Client: A tryptophan sits in a helix of my target, the DnaA N-terminal domain-containing protein from an unclassified Bosea, and my nanobody lies along that helix.

Target sequence: MAVVPWYDEDDFADLLAIGGHDTDPRQSYQIWYRSAMQSVDDLLRAGNAVAFVTIKPQAYVTWLAGRENTPEMRRRYAEHLATEPREKADAAEANRLG

Starting nanobody: QVQLQESGGGLVQAGGSLRLSCAASERTFSDYDFGWFRQAPGREREFLAQIFVSIDETYYAESVKDRTTISRDNAKNTVYLEMNNLNADDTGIYFCAAQKFDIFLLTPEFLYWGQGTQVTVSS

The predicted pose of the binder on its target:
């Protein structure tokens, strides 16, 4: 299972505005989209199942907590999102009052 | 790693056309995306066109899309740039570049660059 970060077109400019090494404000969403689709196609051809996680800029900035916006941090955040609902559900169930 | 070599530059008359070639080393040609860029003296490097090899799609800078074609010959591991109706503003060094896109990137990181080929447009 490969976790794939995804960005809505309306959010893309805000993602670039966070700043960082690979955040050229002139970058086209259409170039990102085609590049991402090619990467997904490559993963599928290699035999991987893929799980898409949508990254929202505001929630991501909060999670970054001042750390630099890098491809590695986006990877970590995507993996965090892929596991967060189960962890919170498990914690909420454990904390439930009898 | 891929190695890239541009050719086809030189002196061209205004109104004429250019056809540049970018020969890529190695049989892994289809693993990469390719782009063409140019740089005029005293200016920033300018994106012209990109080809997404495995999904067979292209993308062009708006300023040149009406007169520009990027293409490929997989048997020759070569990417081409054709541009018509040249003018003096098209003078510069033309670069071929390649990347293997990391899904966690927002902006392409073209890590592999040719040495460039000079195109000079005269009137």
């Amino acid at each position: 299972m490969a976790v794939v970060p995804w960005y809505d077109e309306d959010d893309f400019a805000d993602l670039l505005a966070i700043g960082g090494h690979d955040t050229d404000p002139r970058q086209s969403y259409q170039i990102w989209y085609r590049s991402a689709m090619q990467s997904v196609d490559d993963l599928l051809r290699a035999g991987n199942a893929v799980a898409f996680v949508t990254i929202k800029p505001q929630a991501y900035v909060t999670w970054l907590a001042g750390r630099e916006n890098t491809p590695e941090m986006r990877r970590r955040y995507a993996e965090h999102l892929a596991t967060e609902p189960r962890e919170k559900a498990d914690a909420a169930e454990a904390n439930r009052l009898g | 790693q891929v190695q890239l070599q541009e050719s086809g530059g030189g002196l061209v008359q205004a109104g004429g056309s250019l056809r540049l070639s970018c020969a890529a080393s190695e049989r892994t040609f289809s693993d990469y995306d390719f782009g063409w860029f140019r740089q005029a003296p005293g200016r920033e490097r300018e994106f012209l066109a990109q080809i997404f090899v495995s999904i067979d799609e292209t993308y062009y800078a708006e300023s040149v899309k009406d007169r520009t074609t990027i293409s490929r010959d997989n048997a020759k591991n070569t990417v081409y740039l054709e541009m018509n109706n040249l003018n003096a503003d098209d003078t510069g060094i033309y670069f071929c570049a390649a990347q293997k896109f990391d899904i966690f990137l927002l902006t392409p990181e073209f890590l592999y660059w040719g040495q460039g080929t000079q195109v000079t447009v005269s009137s």

How do they meet?

Consultant: The structures here are models, so every effect on binding is a prediction, not a measurement. Numbering is sequential along each chain, with no antibody scheme. The tryptophan is the target's W32. The binder's CDR2 covers the target's I31, R34 and Q38, while CDR3 reaches the target's P5, D22 and R74.

Client: What does S54T/F104E do to the binder?

Consultant: It is predicted to bind much more weakly. In CDR3, E104 gains a salt bridge to target R75 but loses the phenylalanine's contact with target P5. In CDR2, T54 keeps only its backbone hydrogen bond to target Q38. The charge pair may not repay the lost ring, though either substitution could be responsible.

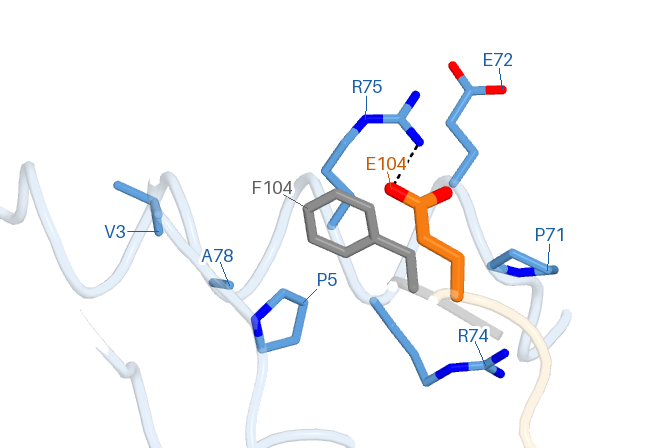
F104E near target P5, P71, R74 and R75, with the old side chain gray, the new one orange and target residues blue. The close-ups each come from a single predicted structure, whose polar contacts are dashed; the text follows the consensus of the predictions, so the two can differ.

Client: And I55V, in CDR2?

Consultant: The predicted effect is negative. I55 rests against target R34, Q38 and D41, whereas valine, one carbon shorter, makes no lasting contact. Backbone hydrogen bonds from binder V53 and S54 to target Q38 also go, suggesting that isoleucine helps seat the loop.

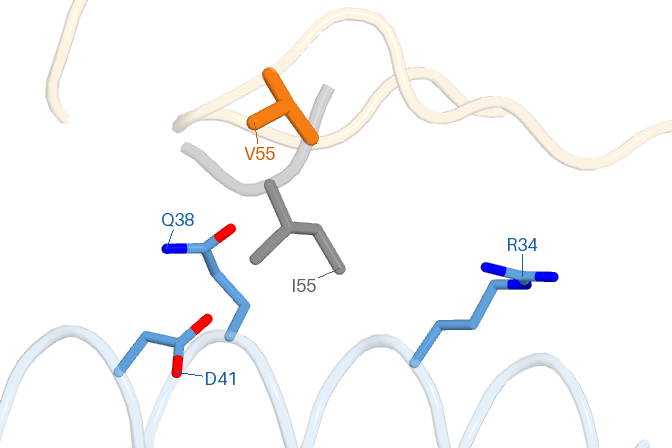
I55V beside target R34, Q38 and D41.

Client: What about F101Y/E109Q, both in CDR3?

Consultant: That variant is computed to be unfavorable. Y101 stays against target S35 and A36, reaches S39 and hydrogen-bonds to W32. Q109, replacing a glutamate with no steady partner, only grazes target D22. Binder L106 loses a backbone hydrogen bond to target Q27, but the contacts do not clearly explain the decline.

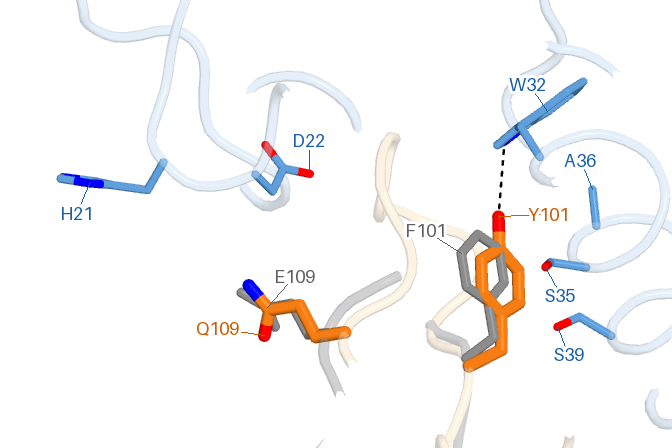
F101Y/E109Q with target D22, W32, S35, A36 and S39.

Client: How does I55T/Y59F/P108G fare?

Consultant: It is predicted to bind far more weakly. Small, polar T55 only brushes target Q38. Also in CDR2, F59 keeps its contacts with target Q30 and I31 but lacks the hydroxyl that bonded to S28. In CDR3, G108 gives up proline's contact with target I31 and probably loosens the loop.

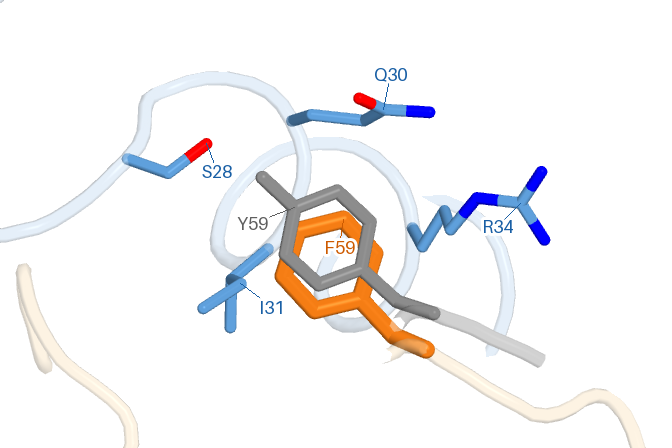
Y59F beside target S28, Q30, I31 and R34.

Client: And D33T/I55V/T58P?

Consultant: The predicted effect is negative. In CDR1, T33 loses aspartate's hydrogen bond to target Q38. V55 again falls short, and its neighbor P58 drops a faint contact with target R34. Since I55V is unfavorable alone, the other substitutions are hard to judge.

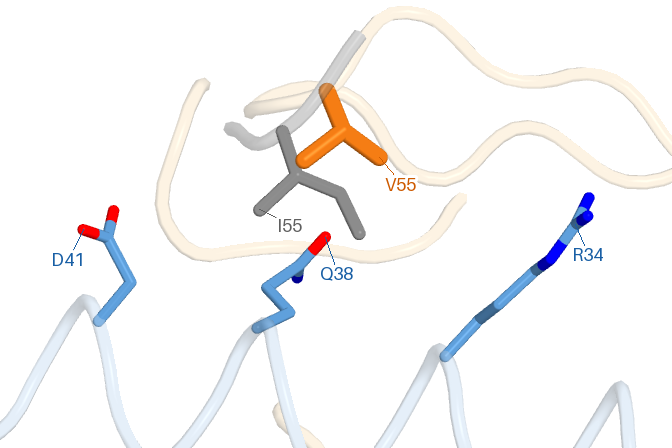
I55V with target R34, Q38 and D41.

Client: What happens with I55L/E57I/T107V?

Consultant: The variant is computed to be strongly unfavorable, and its placement is too uncertain to read contacts from. Besides reshaping position 55, it removes the acid in CDR2 that pairs with target R34 and the CDR3 hydroxyl that bonds to the backbone of target D22 and D24. Which matters most is unclear.

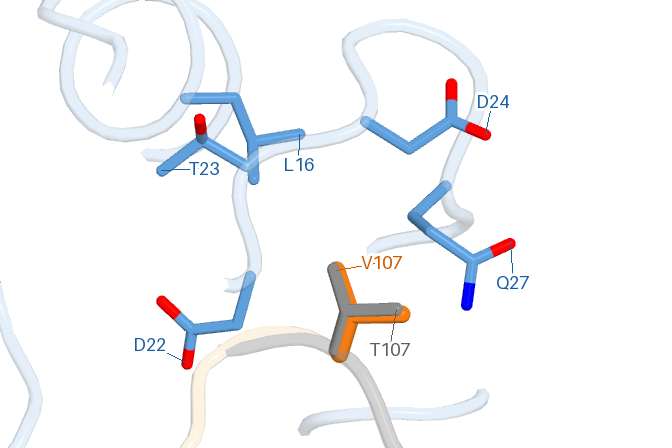
T107V near target L16, D22, D24 and Q27.

Client: What about F29V/F52L/E57D?

Consultant: It is predicted to bind more weakly. In CDR2, F52 lies across target I31, R34 and S35, while L52 meets Q38 instead. The shorter D57 keeps the salt bridge to target R34 but no longer lies against it. Position 29, in CDR1, has no steady contact either way. Thinner coverage of the helix is one possible cause.

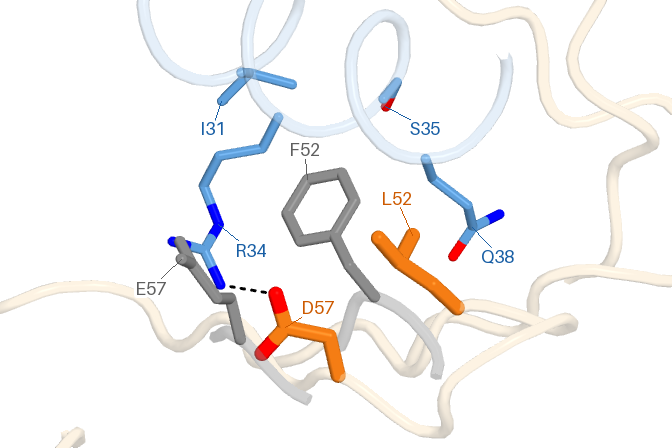
F52L/E57D beside target I31, R34, S35 and Q38.

Client: And F104W?

Consultant: This variant is predicted to bind more tightly, and becomes the incumbent. Tryptophan keeps the contacts with target P5, P71 and R75 and the backbone hydrogen bond to R74. It also spreads onto target V3, R74 and A78. The larger ring seems to fill the space between strand and helix better, where prolines and arginine stems offer nonpolar surface.

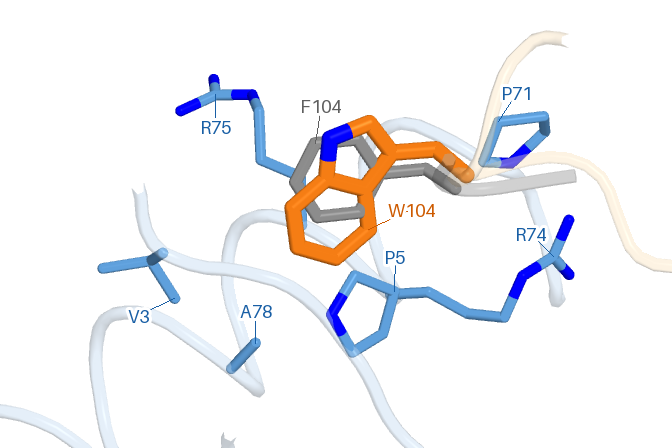
F104W among target V3, P5, P71, R74, R75 and A78.

Client: On that background, what does I55T/Y59Q/I103F do?

Consultant: The predicted effect is strongly negative. In CDR3, F103 keeps isoleucine's contacts and extends to target V40 and L43. But T55 barely reaches the helix, and Q59 retains only target I31, losing the hydrogen bond to S28. The CDR2 losses may outweigh any benefit from the ring.

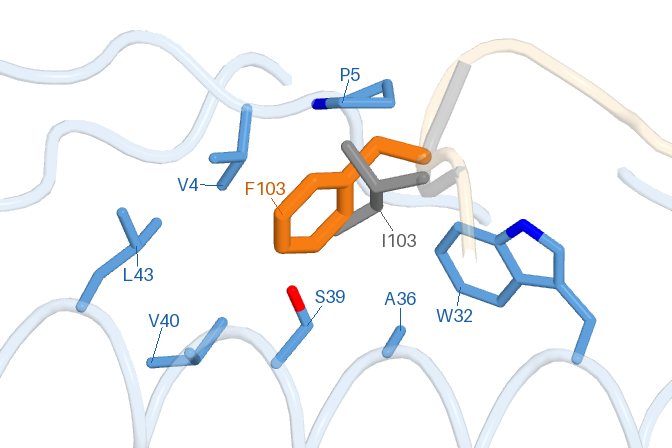
I103F among target V4, P5, A36, S39, V40 and L43.

Client: And Q50F/T107N?

Consultant: That pair is computed to be very unfavorable. In CDR2, F50 loses glutamine's light touch on target I31 and S35. N107 stays near target D22 and D24 but lacks threonine's side-chain hydrogen bonds to them. Binder framework residue F47 also leaves target I31, so the disturbance seems to spread.

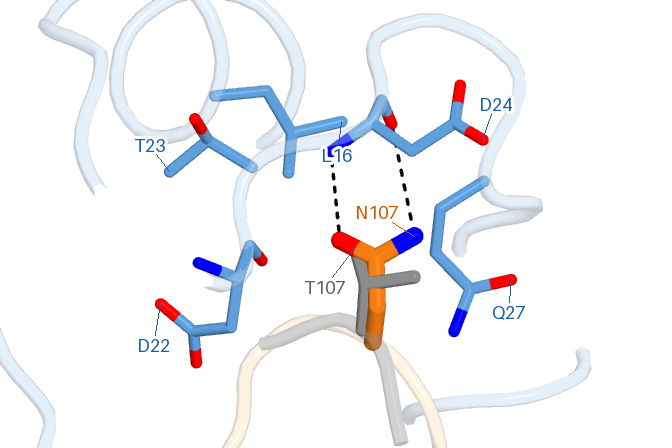
T107N beside target D22, D24 and Q27.

Client: What about F52D?

Consultant: Binding is predicted to be much weaker. Aspartate holds none of the ring's contacts with target I31, R34 and S35, and binder D33 loses its hydrogen bond to target Q38. A small, charged group is probably a poor partner for the greasy surface around target I31.

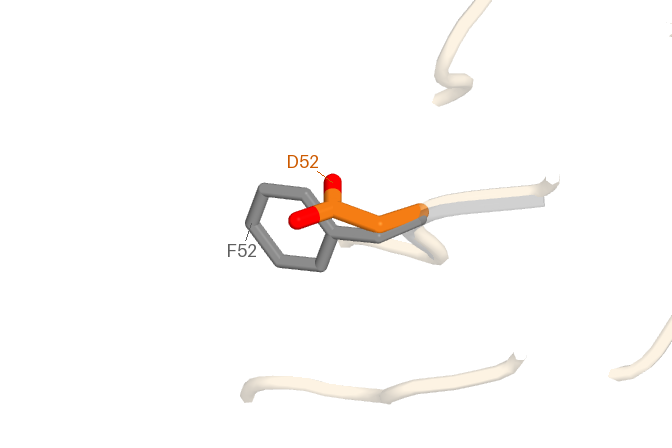
F52D, with the old binder laid onto the new pose and no target residue near enough to draw.

Client: How about V53S/I55V/F101I?

Consultant: The predicted effect is markedly negative. In CDR2, S53 bonds to target Q38 through its side chain in place of valine's backbone, and V55 again loses the helix. I101 keeps target S35 and adds Q38. The valine at 55 is a known liability, but may not account for everything.

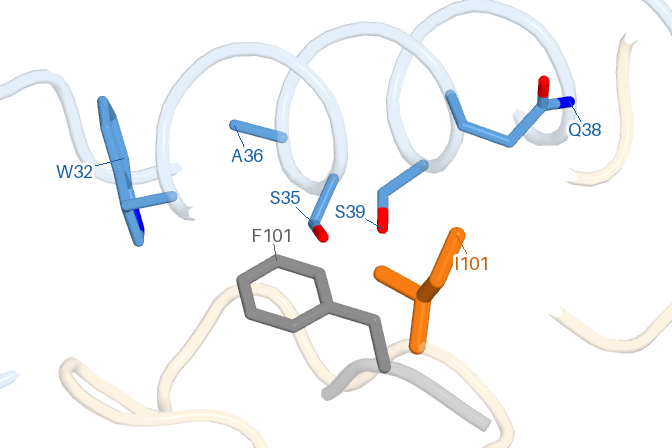
F101I near target W32, S35, A36 and Q38.

Client: And S54K/T107I?

Consultant: It is computed to be favorable and takes over as the incumbent. K54 trades serine's side-chain hydrogen bonds for a salt bridge with target D42, keeping the backbone bond to Q38. I107 abandons the hydrogen bonds to target D22 and D24 and settles against L16, H21 and T23. Both the charge pair and the nonpolar contact plausibly help, but their shares cannot be separated.

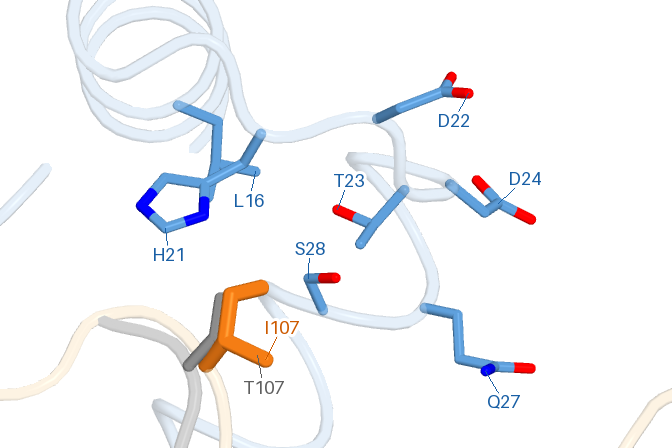
T107I among target L16, H21, D22, T23 and D24.

Client: What does D31K do, in CDR1?

Consultant: Predicted binding is essentially unchanged, so it is not kept. Neither side chain has a steady target partner, which may be why the charge reversal matters so little.

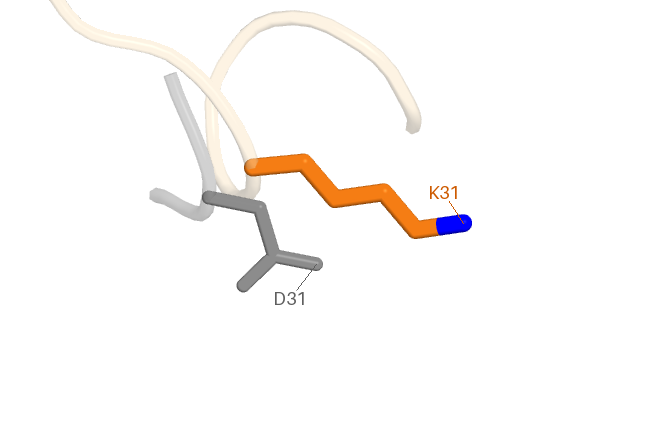
D31K, with no target residue close enough to show.

Client: And W104R/L105Y?

Consultant: The variant is predicted to bind far more weakly, with no reliable arrangement to inspect. Arginine replaces the broad ring with a positive charge where target R74 and R75 could repel it. Tyrosine enlarges a CDR3 leucine that only skimmed target W32, P71 and R74. Either could be costly.

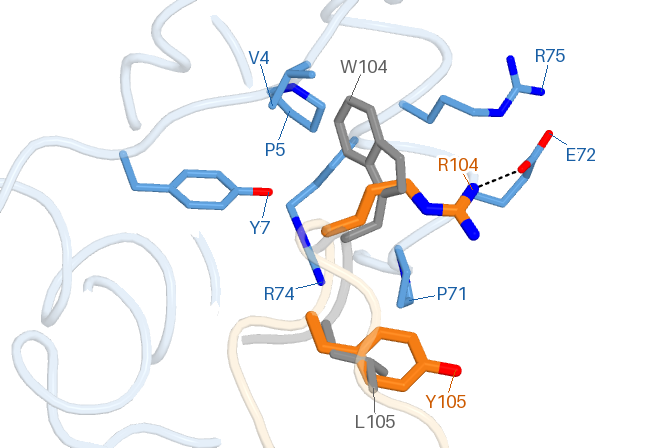
W104R/L105Y near target P5, P71, R74 and R75.

Client: What about L105W alone?

Consultant: It is computed to be strongly unfavorable. The ring does contact target P71, but binder D33, F47 and F52 lose contacts with target Q38, Q27 and R34, respectively. Bulk here may push the rest of the binder out of place.

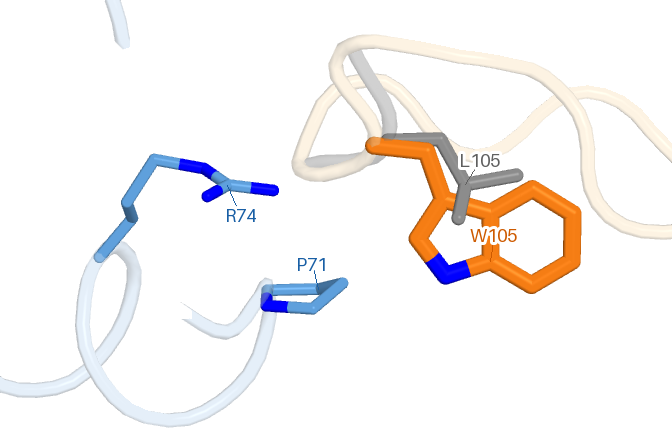
L105W beside target P71 and R74.

Client: And F52R/W104F/L105I?

Consultant: The predicted effect is strongly negative, and the binder shifts on the target. R52 only grazes target S35, giving up the ring's hold on the helix. F104 undoes a favorable substitution and loses target V4, while I105 leans on P71. The shift makes blame hard to assign.

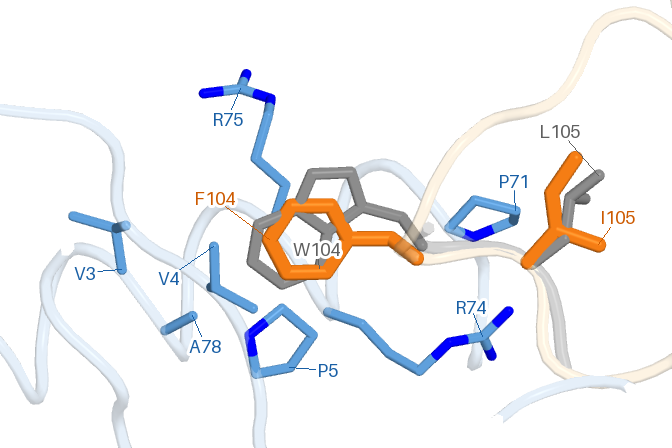
W104F/L105I with target V4, P5, P71, R74, R75 and A78.

Client: What about D31K/F52L/L111K?

Consultant: This variant is predicted to bind more tightly and becomes the incumbent. Neither lysine, in CDR1 or CDR3, has a steady target contact, and L52 only skims the helix that phenylalanine covered. Elsewhere, binder E57 settles against target R34, Y60 gains a backbone hydrogen bond to target Q27, and W104 reaches target V3, although some bonds to Q38 go. The contacts leave the gain largely unexplained. F52L also appears in an unfavorable variant, so it cannot simply take the credit.

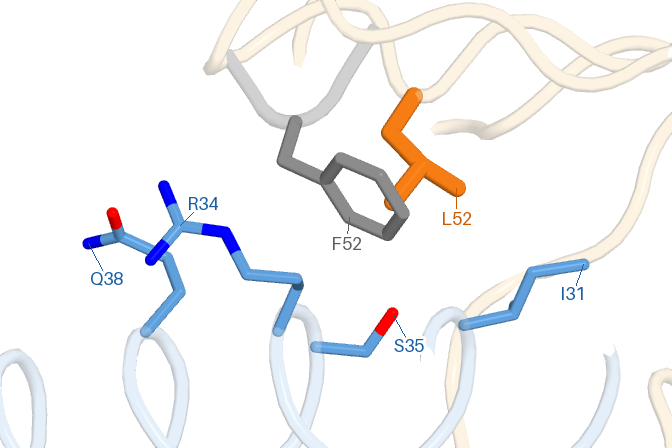
F52L beside target I31, R34, S35 and Q38.

Client: Which design comes out best overall?

Consultant: That last one, carrying D31K/F52L/S54K/F104W/T107I/L111K. It is predicted to bind much more tightly than the start, with a confidently modeled interface.

Final nanobody: QVQLQESGGGLVQAGGSLRLSCAASERTFSKYDFGWFRQAPGREREFLAQILVKIDETYYAESVKDRTTISRDNAKNTVYLEMNNLNADDTGIYFCAAQKFDIWLLIPEFKYWGQGTQVTVSS

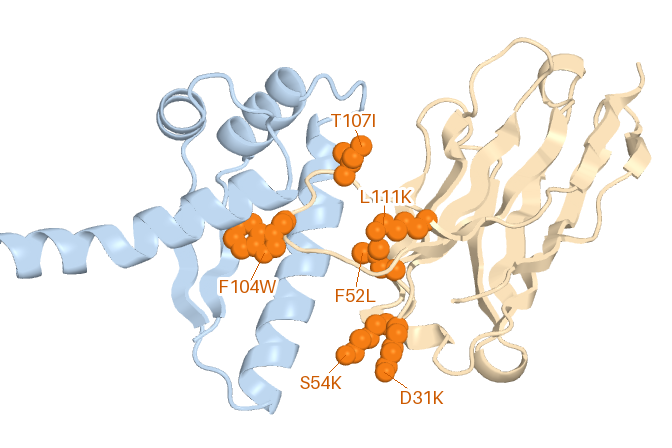
The final complex, with the target pale blue, the binder pale orange and side chains that differ from the start as orange spheres.

Client: So what does this target want from a binder?

Consultant: The predictions favor a largely nonpolar CDR3. Best supported is tryptophan at 104, between target P5, P71, R74 and R75. Binder F101 and I103 cover target W32 and A36, and L106 sits against target Y7, F12, L15 and L16, though it is never varied.

In CDR2, they favor isoleucine at 55 against target R34 and Q38, and retain E57 paired with target R34 and Y59 over target I31. Lysine at 54, facing target D42, and isoleucine at 107, by target H21, are favored as a pair. Position 52 accepts phenylalanine or, in some settings, leucine.

The predictions argue against shortening 55, placing aspartate at 52 or putting tryptophan at 105. Charge at 104, arginine at 52 and threonine at 55 also look risky, though they appear only alongside other substitutions.